# Reading a minibinder's interface with lipoyl synthase

The starting design is a 70-residue minibinder that sets two helices and a strand against lipoyl synthase. Its structures and binding outcomes are all predictions, with no laboratory measurements behind them.

Target sequence: MITCIREATPTTTIEILTPDFLKKPGALEIVVAAKPDVFNHNLETVPKLYTTVRPGARYYHSLRLLERVKELDPNMFTKSGLMVGLGEEKDEVMQVMDDMRVADIDFITIGQYLQPTIKHHAIDRFVIPDEFAVMEKQAYAKGFLMVSASPLTRSSHHAGEDFAKLKAAREKATA

Starting binder: SEAEVQALEAELMSLFRQFLNSDDRRRDARIGARIAEVIGALQAQPIAEPRTLIVRDDDGNVLITVYSPP

Backbone model:
């Protein structure tokens, strides 16, 4: 039940999400040079859970990918996201937020993990809405320009109004 | 127009598939330049509804998702 509704401006925002982009040399450079408005690559979970949630992936490699986007184009907005309720601790989520800010990631999404099939990692718990509200405040305090944290949050892009807010927040922060 | 957006999306999907199946740096550069042109053209279109374009490999794995919110 994801709603991505915003009044369109005369221009259209393009977000590119890359779940499995790392195998082709030069792919990142080509995508960044194409000038999407937002580059998105989800971290998905905290480092300790990577072996079970994202087998074959590496937390620091994904983080480095997002950092590399900013090296290629310092003005590119970068976005990443987490799912919670997988068995992570609160301080582990806080550390991921810190890691993201060091990599200059601008936009964070945090949503509830839902098990796709019985063969996937089990849900550890359902995170209540008040806890998402706390994480939202924590993320803004750490310097994220845009935060979406709720049980229903998915890695979808919101319309041009959200993008305009992101641009304005960057200009205010660099004044 | 809707027809122009659909044509641009179809071309973008084809370009990403060509790029990911290529191993030639010069061809990759030409494909990349065209990807940039198509993304720019999509950015100039007034799109009334959110759109999602998913590029998959031959095994069905998602390689790239492009979101075009209104």
């Amino acid at each position: 039940m994801i709603t991505c509704i915003r009044e369109a401006t005369p221009t259209t925002t393009i977000e590119i999400l890359t779940p499995d982009f790392l195998k082709k040399p030069g792919a990142l450079e080509i995508v960044v040079a194409a000038k999407p408005d937002v580059f998105n690559h989800n971290l998905e979970t905290v480092p300790k859970l990577y072996t079970t949630v994202r087998p074959g992936a590496r937390y620091y490699h994904s983080l480095r990918l997002l950092e590399r986007v900013k090296e290629l184009d310092p003005n590119m907005f970068t976005k990443s996201g987490l799912m919670v309720g997988l068995g992570e601790e609160k301080d582990e989520v806080m550390q991921v937020m810190d890691d993201m800010r060091v990599a200059d990631i601008d936009f964070i999404t945090i949503g509830q993990y839902l098990q796709p099939t019985i063969k996937h990692h089990a849900i550890d718990r359902f995170v209540i809405p008040d806890e998402f509200a706390v994480m939202e405040k924590q993320a803004y305090a750490k310097g994220f320009l845009m935060v979406s944290a709720s049980p229903l949050t998915r890695s979808s892009h919101h319309a041009g109004e959200d993008f305009a807010k992101l641009k304005a927040a960057r200009e205010k922060a660099t004044a | 127009s809707e027809a122009e957006v659909q044509a641009l999306e179809a071309e973008l999907m084809s370009l990403f598939r060509q790029f990911l199946n290529s191993d030639d740096r010069r061809r990759d550069a030409r494909i990349g330049a065209r990807i940039a042109e198509v993304i720019g053209a999509l950015q100039a279109q007034p799109i009334a509804e959110p759109r999602t374009l998913i590029v998959r490999d031959d095994d069905g794995n998602v390689l790239i998702t492009v979101y075009s919110p209104p």

The binder's second strand pairs with a target strand, its T65 and Y67 forming backbone hydrogen bonds to target L17 and E15. On the binder's first helix, F19 rests against target K24, A27 and I30. On its second, D28 forms a salt bridge with target K24, while Q43 reaches target T12, I14, K35 and D37.

## The paired strand and the end of the second helix

Binder Y67 lays its ring against target E15 and L17. Does Y67L make the binder stick better? Yes, predicted binding improves, and this candidate becomes the template, the design on which further mutations are made. Leucine keeps the backbone bond and contact with target E15, trading L17 for S156. Contacts also rearrange around binder I47, so the benefit may not be purely local.

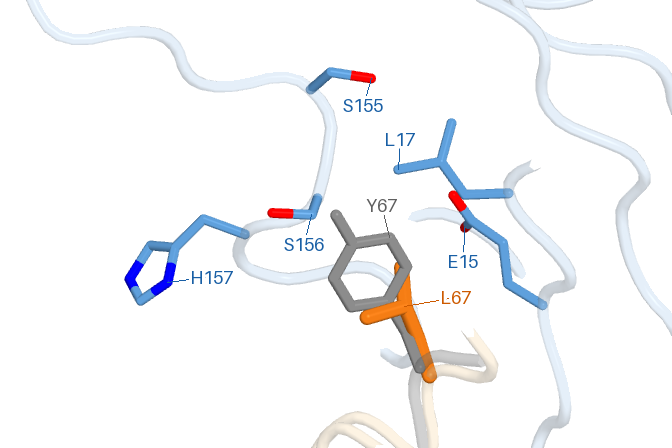
Y67L beside target E15, L17 and S156, with the old side chain gray, the new one orange and target residues blue. Throughout, dashed lines are the polar contacts of just the one model drawn; the text goes by what most predictions agree on, which may be fewer bonds.

Binder Q43 touches target I14 and hydrogen-bonds to D37 and the backbone of K35. Does Q43M reduce binding? Yes, predicted binding falls sharply. Methionine still meets target I14 and gains a backbone bond to T12, but the bonds to K35 and D37 disappear. The site probably needs glutamine's amide, which can donate hydrogen bonds as methionine's side chain cannot.

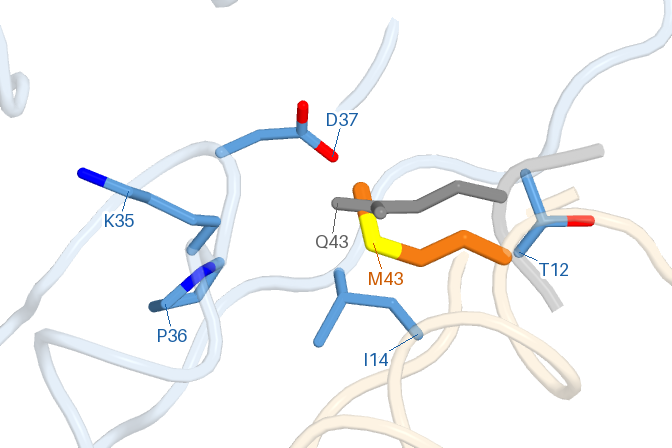
Q43M with target T12, I14, K35 and D37.

In the following loop, binder Q45 holds target T12 through its backbone. Is Q45Y a gain, a loss or a wash? A predicted wash, so the template stays. Tyrosine retains part of that bonding, and binder Q43 picks up a backbone bond to target T12. Side-chain identity may matter little where the main chain does the work.

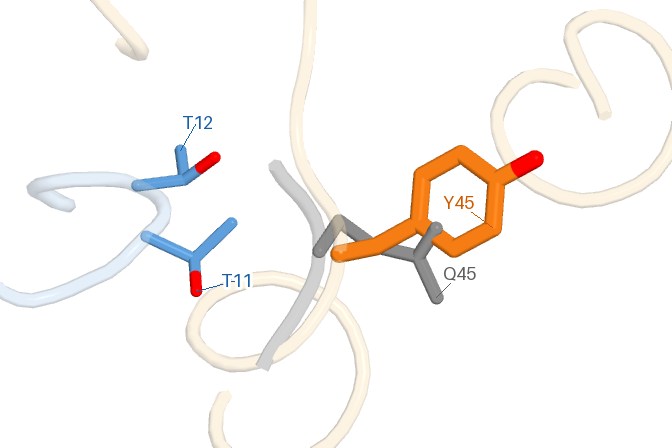
Q45Y near target T11 and T12.

Back on the strand, binder I64 only grazes target I16, L17, T18 and V31. Is I64F likely to harm binding? Yes, it is predicted to be harmful. The ring meets target T18, which also gains a hydrogen bond from the backbone of binder L63. These added contacts do not explain the decline.

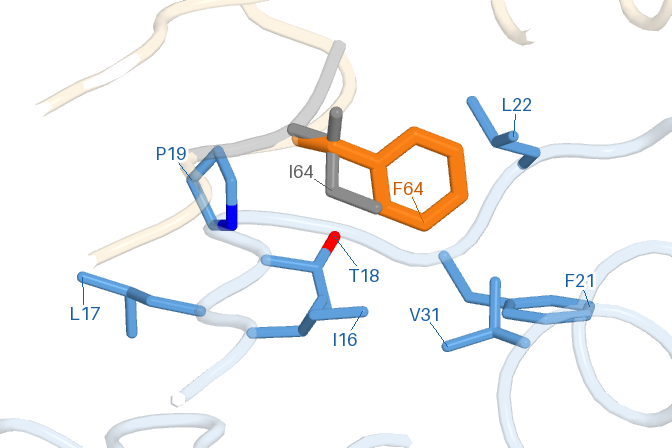
I64F among target I16, L17, T18, F21 and V31.

Binder S68 makes only glancing contact with target T12, T13 and I14. Is S68L bad news for binding? No, good news: predicted binding rises, and the mutation joins Y67L in the template. Leucine settles against target I14, binder I39 meets target A34, and the backbone bonds to target T12 reshuffle. Covering a hydrophobic target side chain better than a small, polar serine can is a plausible source of the gain.

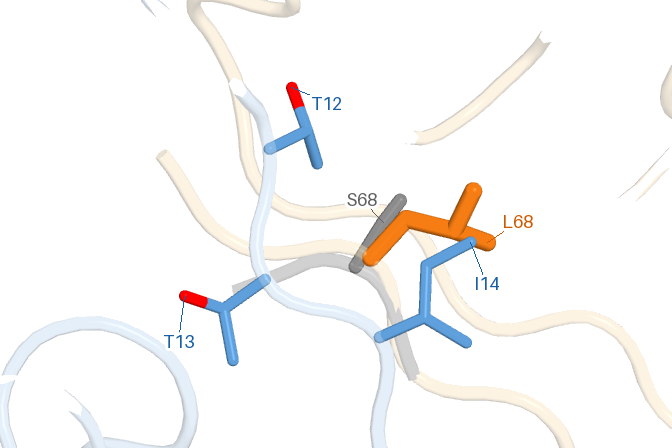
S68L alongside target T12, T13 and I14.

Binder L63 lightly brushes target P19 and L22. Does L63G give a tighter hold? Yes, computed binding improves, and the template takes up this mutation too. Glycine itself hardly engages the target, but binder F16 now reaches target I16, and binder F19 adds target F21 and V31. Removing bulk or freeing the backbone may let the first helix settle closer.

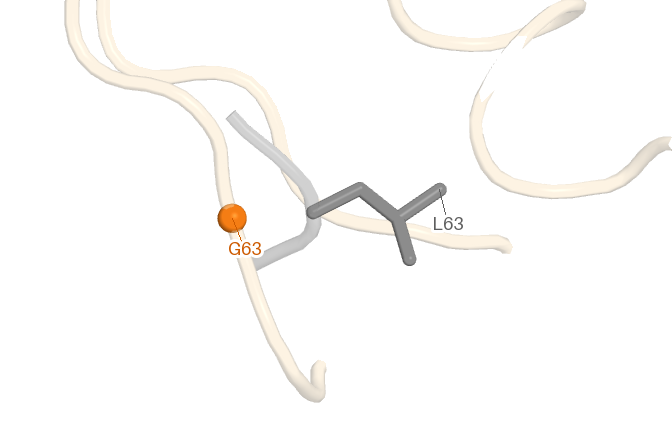
L63G on the binder, with no target residue close enough to be drawn.

## Around the first helix and the binder's tail

Binder F19 now nestles among target F21, K24, A27, I30 and V31, with a backbone hydrogen bond to K24. Does F19L weaken binding? Yes, by a large margin in the prediction. Leucine keeps its links to target K24 and I30 but loses the others, and the pose shifts, with binder I64 replacing T65 as the backbone partner of target L17. Leucine is hydrophobic, but apparently too small or the wrong shape to replace the ring.

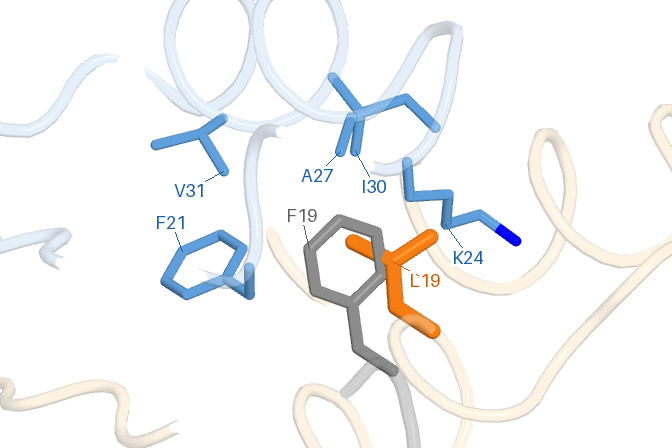
F19L among target F21, K24, A27, I30 and V31.

In the binder's tail, P69 leans on target A159 and G160. Gain, loss or wash for P69D? A wash in the model, and proline stays. Aspartate pairs its backbone with target T13 and hydrogen-bonds to H158 and the backbones of A159 and G160. The cost of stripping water from a charged group may offset those bonds, as may the lost contact between binder I64 and target F21.

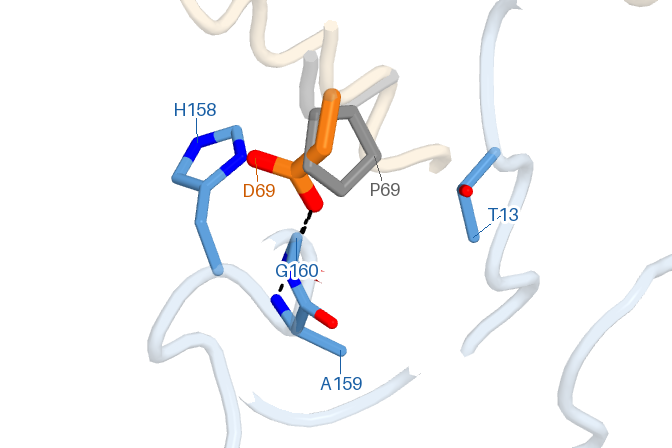
P69D with target T13, H158, A159 and G160.

The template still has F19 in the patch formed by target F21, K24, A27, I30 and V31. Is F19S likely to hurt? Yes, the predicted harm is severe. No reliable pose emerges, so new contacts cannot be assigned. Serine is small and polar, and this result, like leucine's, suggests that the patch needs a large hydrophobic side chain.

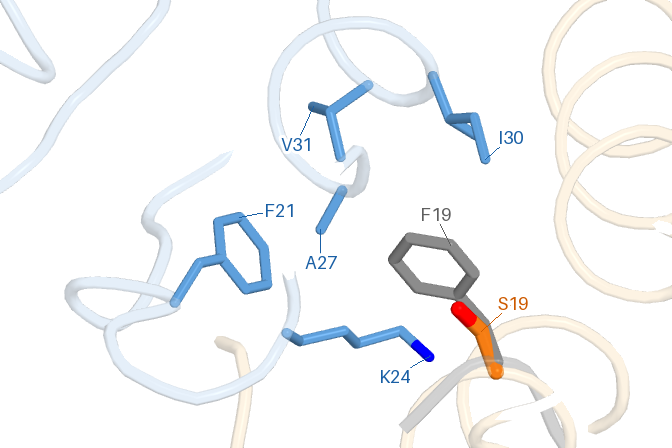
F19S laid onto the template's pose, with target F21, K24, A27, I30 and V31.

Binder P69 likewise remains against target A159 and G160. Does P69H spell trouble? No, the prediction is neutral, and the template is unchanged. Histidine preserves both contacts and adds a backbone bond to target T13, while binder L68 loses touch with target I14. With proline, aspartate and histidine faring alike, this position near the chain's end seems permissive.

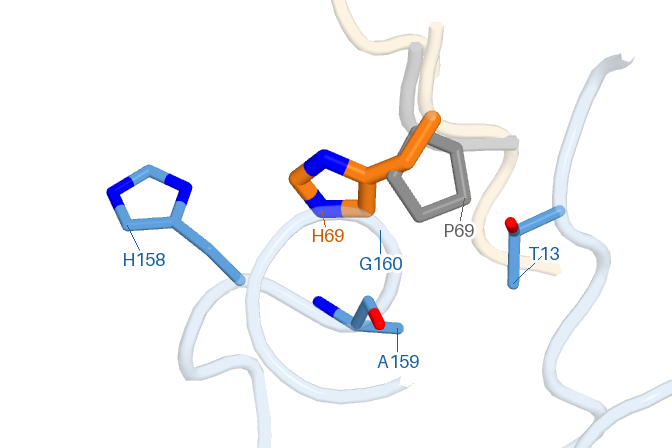
P69H with target T13, H158, A159 and G160.

Just past the first helix, binder S22 hydrogen-bonds to target K24 through its backbone. Does S22D help the binder stick? No, predicted binding stays roughly where it was, and serine is kept. The backbone bond persists and binder I39 gains contact with target I14. Aspartate forms no salt bridge with the lysine, which may be why the added charge brings no clear benefit.

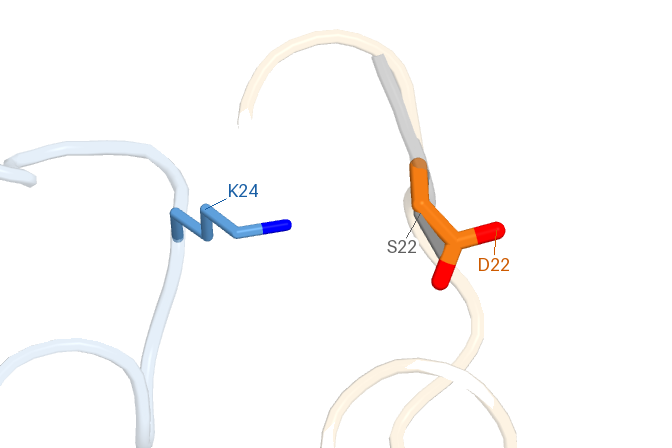
S22D next to target K24.

## Along the target's strand and the loop before it

Binder P46 sits in a loop, just skimming target P10 and T12. Does P46V reduce binding? Yes, modelled binding drops steeply. Valine finds no lasting target contact and the pose shifts: target L17 now pairs with binder G63, and target E15 with binder T65. Proline's restricted backbone probably shapes the loop in a way that keeps the rest of the interface aligned.

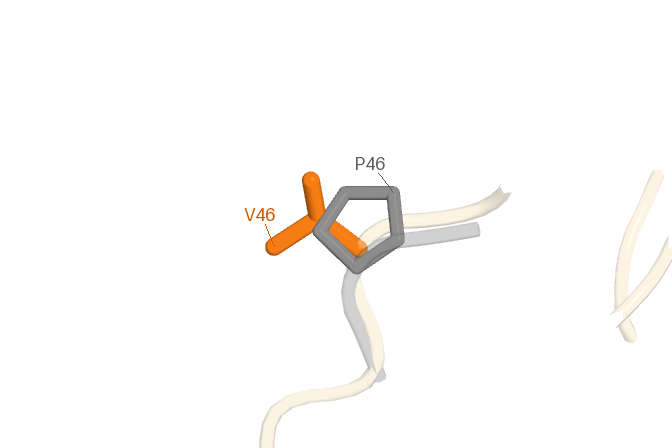
P46V with the old binder laid onto the new pose and no target residue close enough to be drawn.

Binder L67 pairs with the backbone of target E15 and touches E15, S156 and A159. Is L67F a gain, a loss or a wash? The computed result is a wash, so leucine stays. Phenylalanine keeps those contacts and adds target L17. Since a ring is tolerated, tyrosine's earlier disadvantage might lie in its hydroxyl, although the two were tested in different templates.

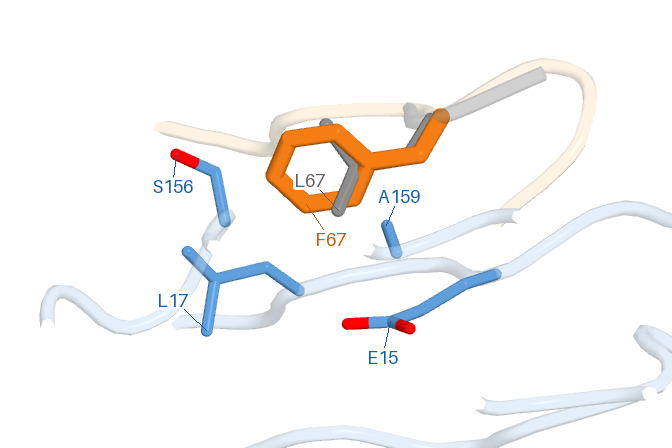
L67F beside target E15, L17, S156 and A159.

On the second helix, binder L42 presses against target I14. Is L42W likely to be harmful? Yes, predicted binding is far weaker. Tryptophan merely grazes target T12, the pose moves, and binder Q43 loses its contact with target I14 and its bond to D37. The bulky ring probably cannot fit the space that leucine occupies.

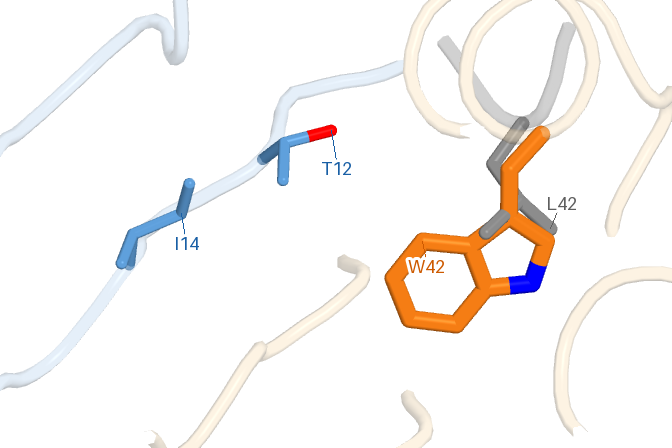
L42W near target T12 and I14.

On the paired strand, binder V66 has only faint contact with target I14 and E15. Is V66K bad news? Yes, predicted binding suffers badly. Lysine lies against target E15 and pairs with its backbone as the strand slips into a new alignment. Binder F16 loses target I16, and binder F19 loses target F21 and V31. A long, charged side chain may be hard to house near hydrophobic target I14, where a compact, strand-favoring valine fits.

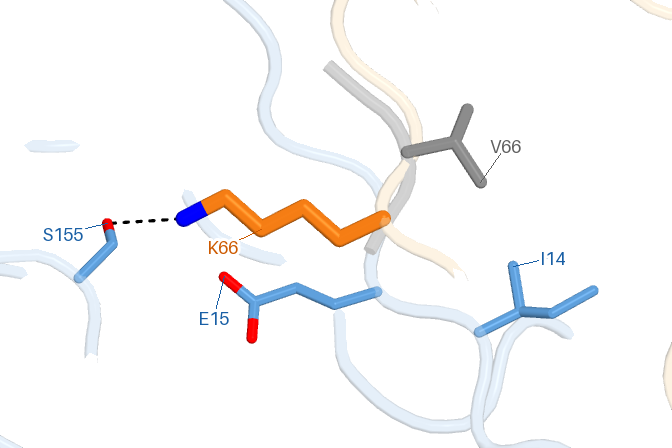
V66K with target I14, E15 and S155.

## The whole interface

The best design in the series carries L63G, Y67L and S68L, and its predicted binding is far better than that of the start. Its interface is modelled with confidence.

Final binder: SEAEVQALEAELMSLFRQFLNSDDRRRDARIGARIAEVIGALQAQPIAEPRTLIVRDDDGNVGITVLLPP

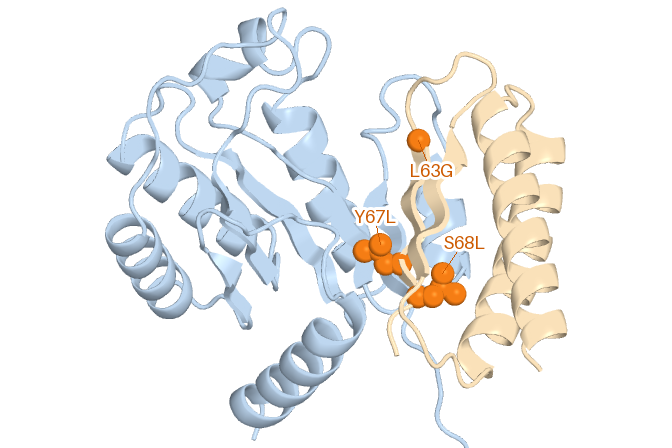
The final complex, with the target pale blue, the binder pale orange and the side chains that differ from the start as orange spheres.

The predictions favor a binder that pairs its strand with target E15 and L17 and holds on at either side with its helices. Binder position 19 wants a large aromatic side chain for the patch around target F21, A27, I30 and V31. Position 43 wants glutamine's hydrogen bonds to target K35 and D37, with a moderately sized leucine beside it at 42. The salt bridge from binder D28 to target K24 is present in both the starting and final designs, though no candidate tests it.

Along the binder's strand, the models prefer glycine at 63, isoleucine over phenylalanine at 64, valine over lysine at 66, leucine or phenylalanine at 67, and leucine at 68 to cover target I14. Binder positions 22, 45 and 69 accept the replacements tried without clear benefit.

The changes to avoid in the binder are shrinking F19, removing the amide of Q43, crowding position 42, putting a long charged side chain at 66 and giving up P46. The last two show that a residue with almost no target contact can still matter greatly to predicted binding.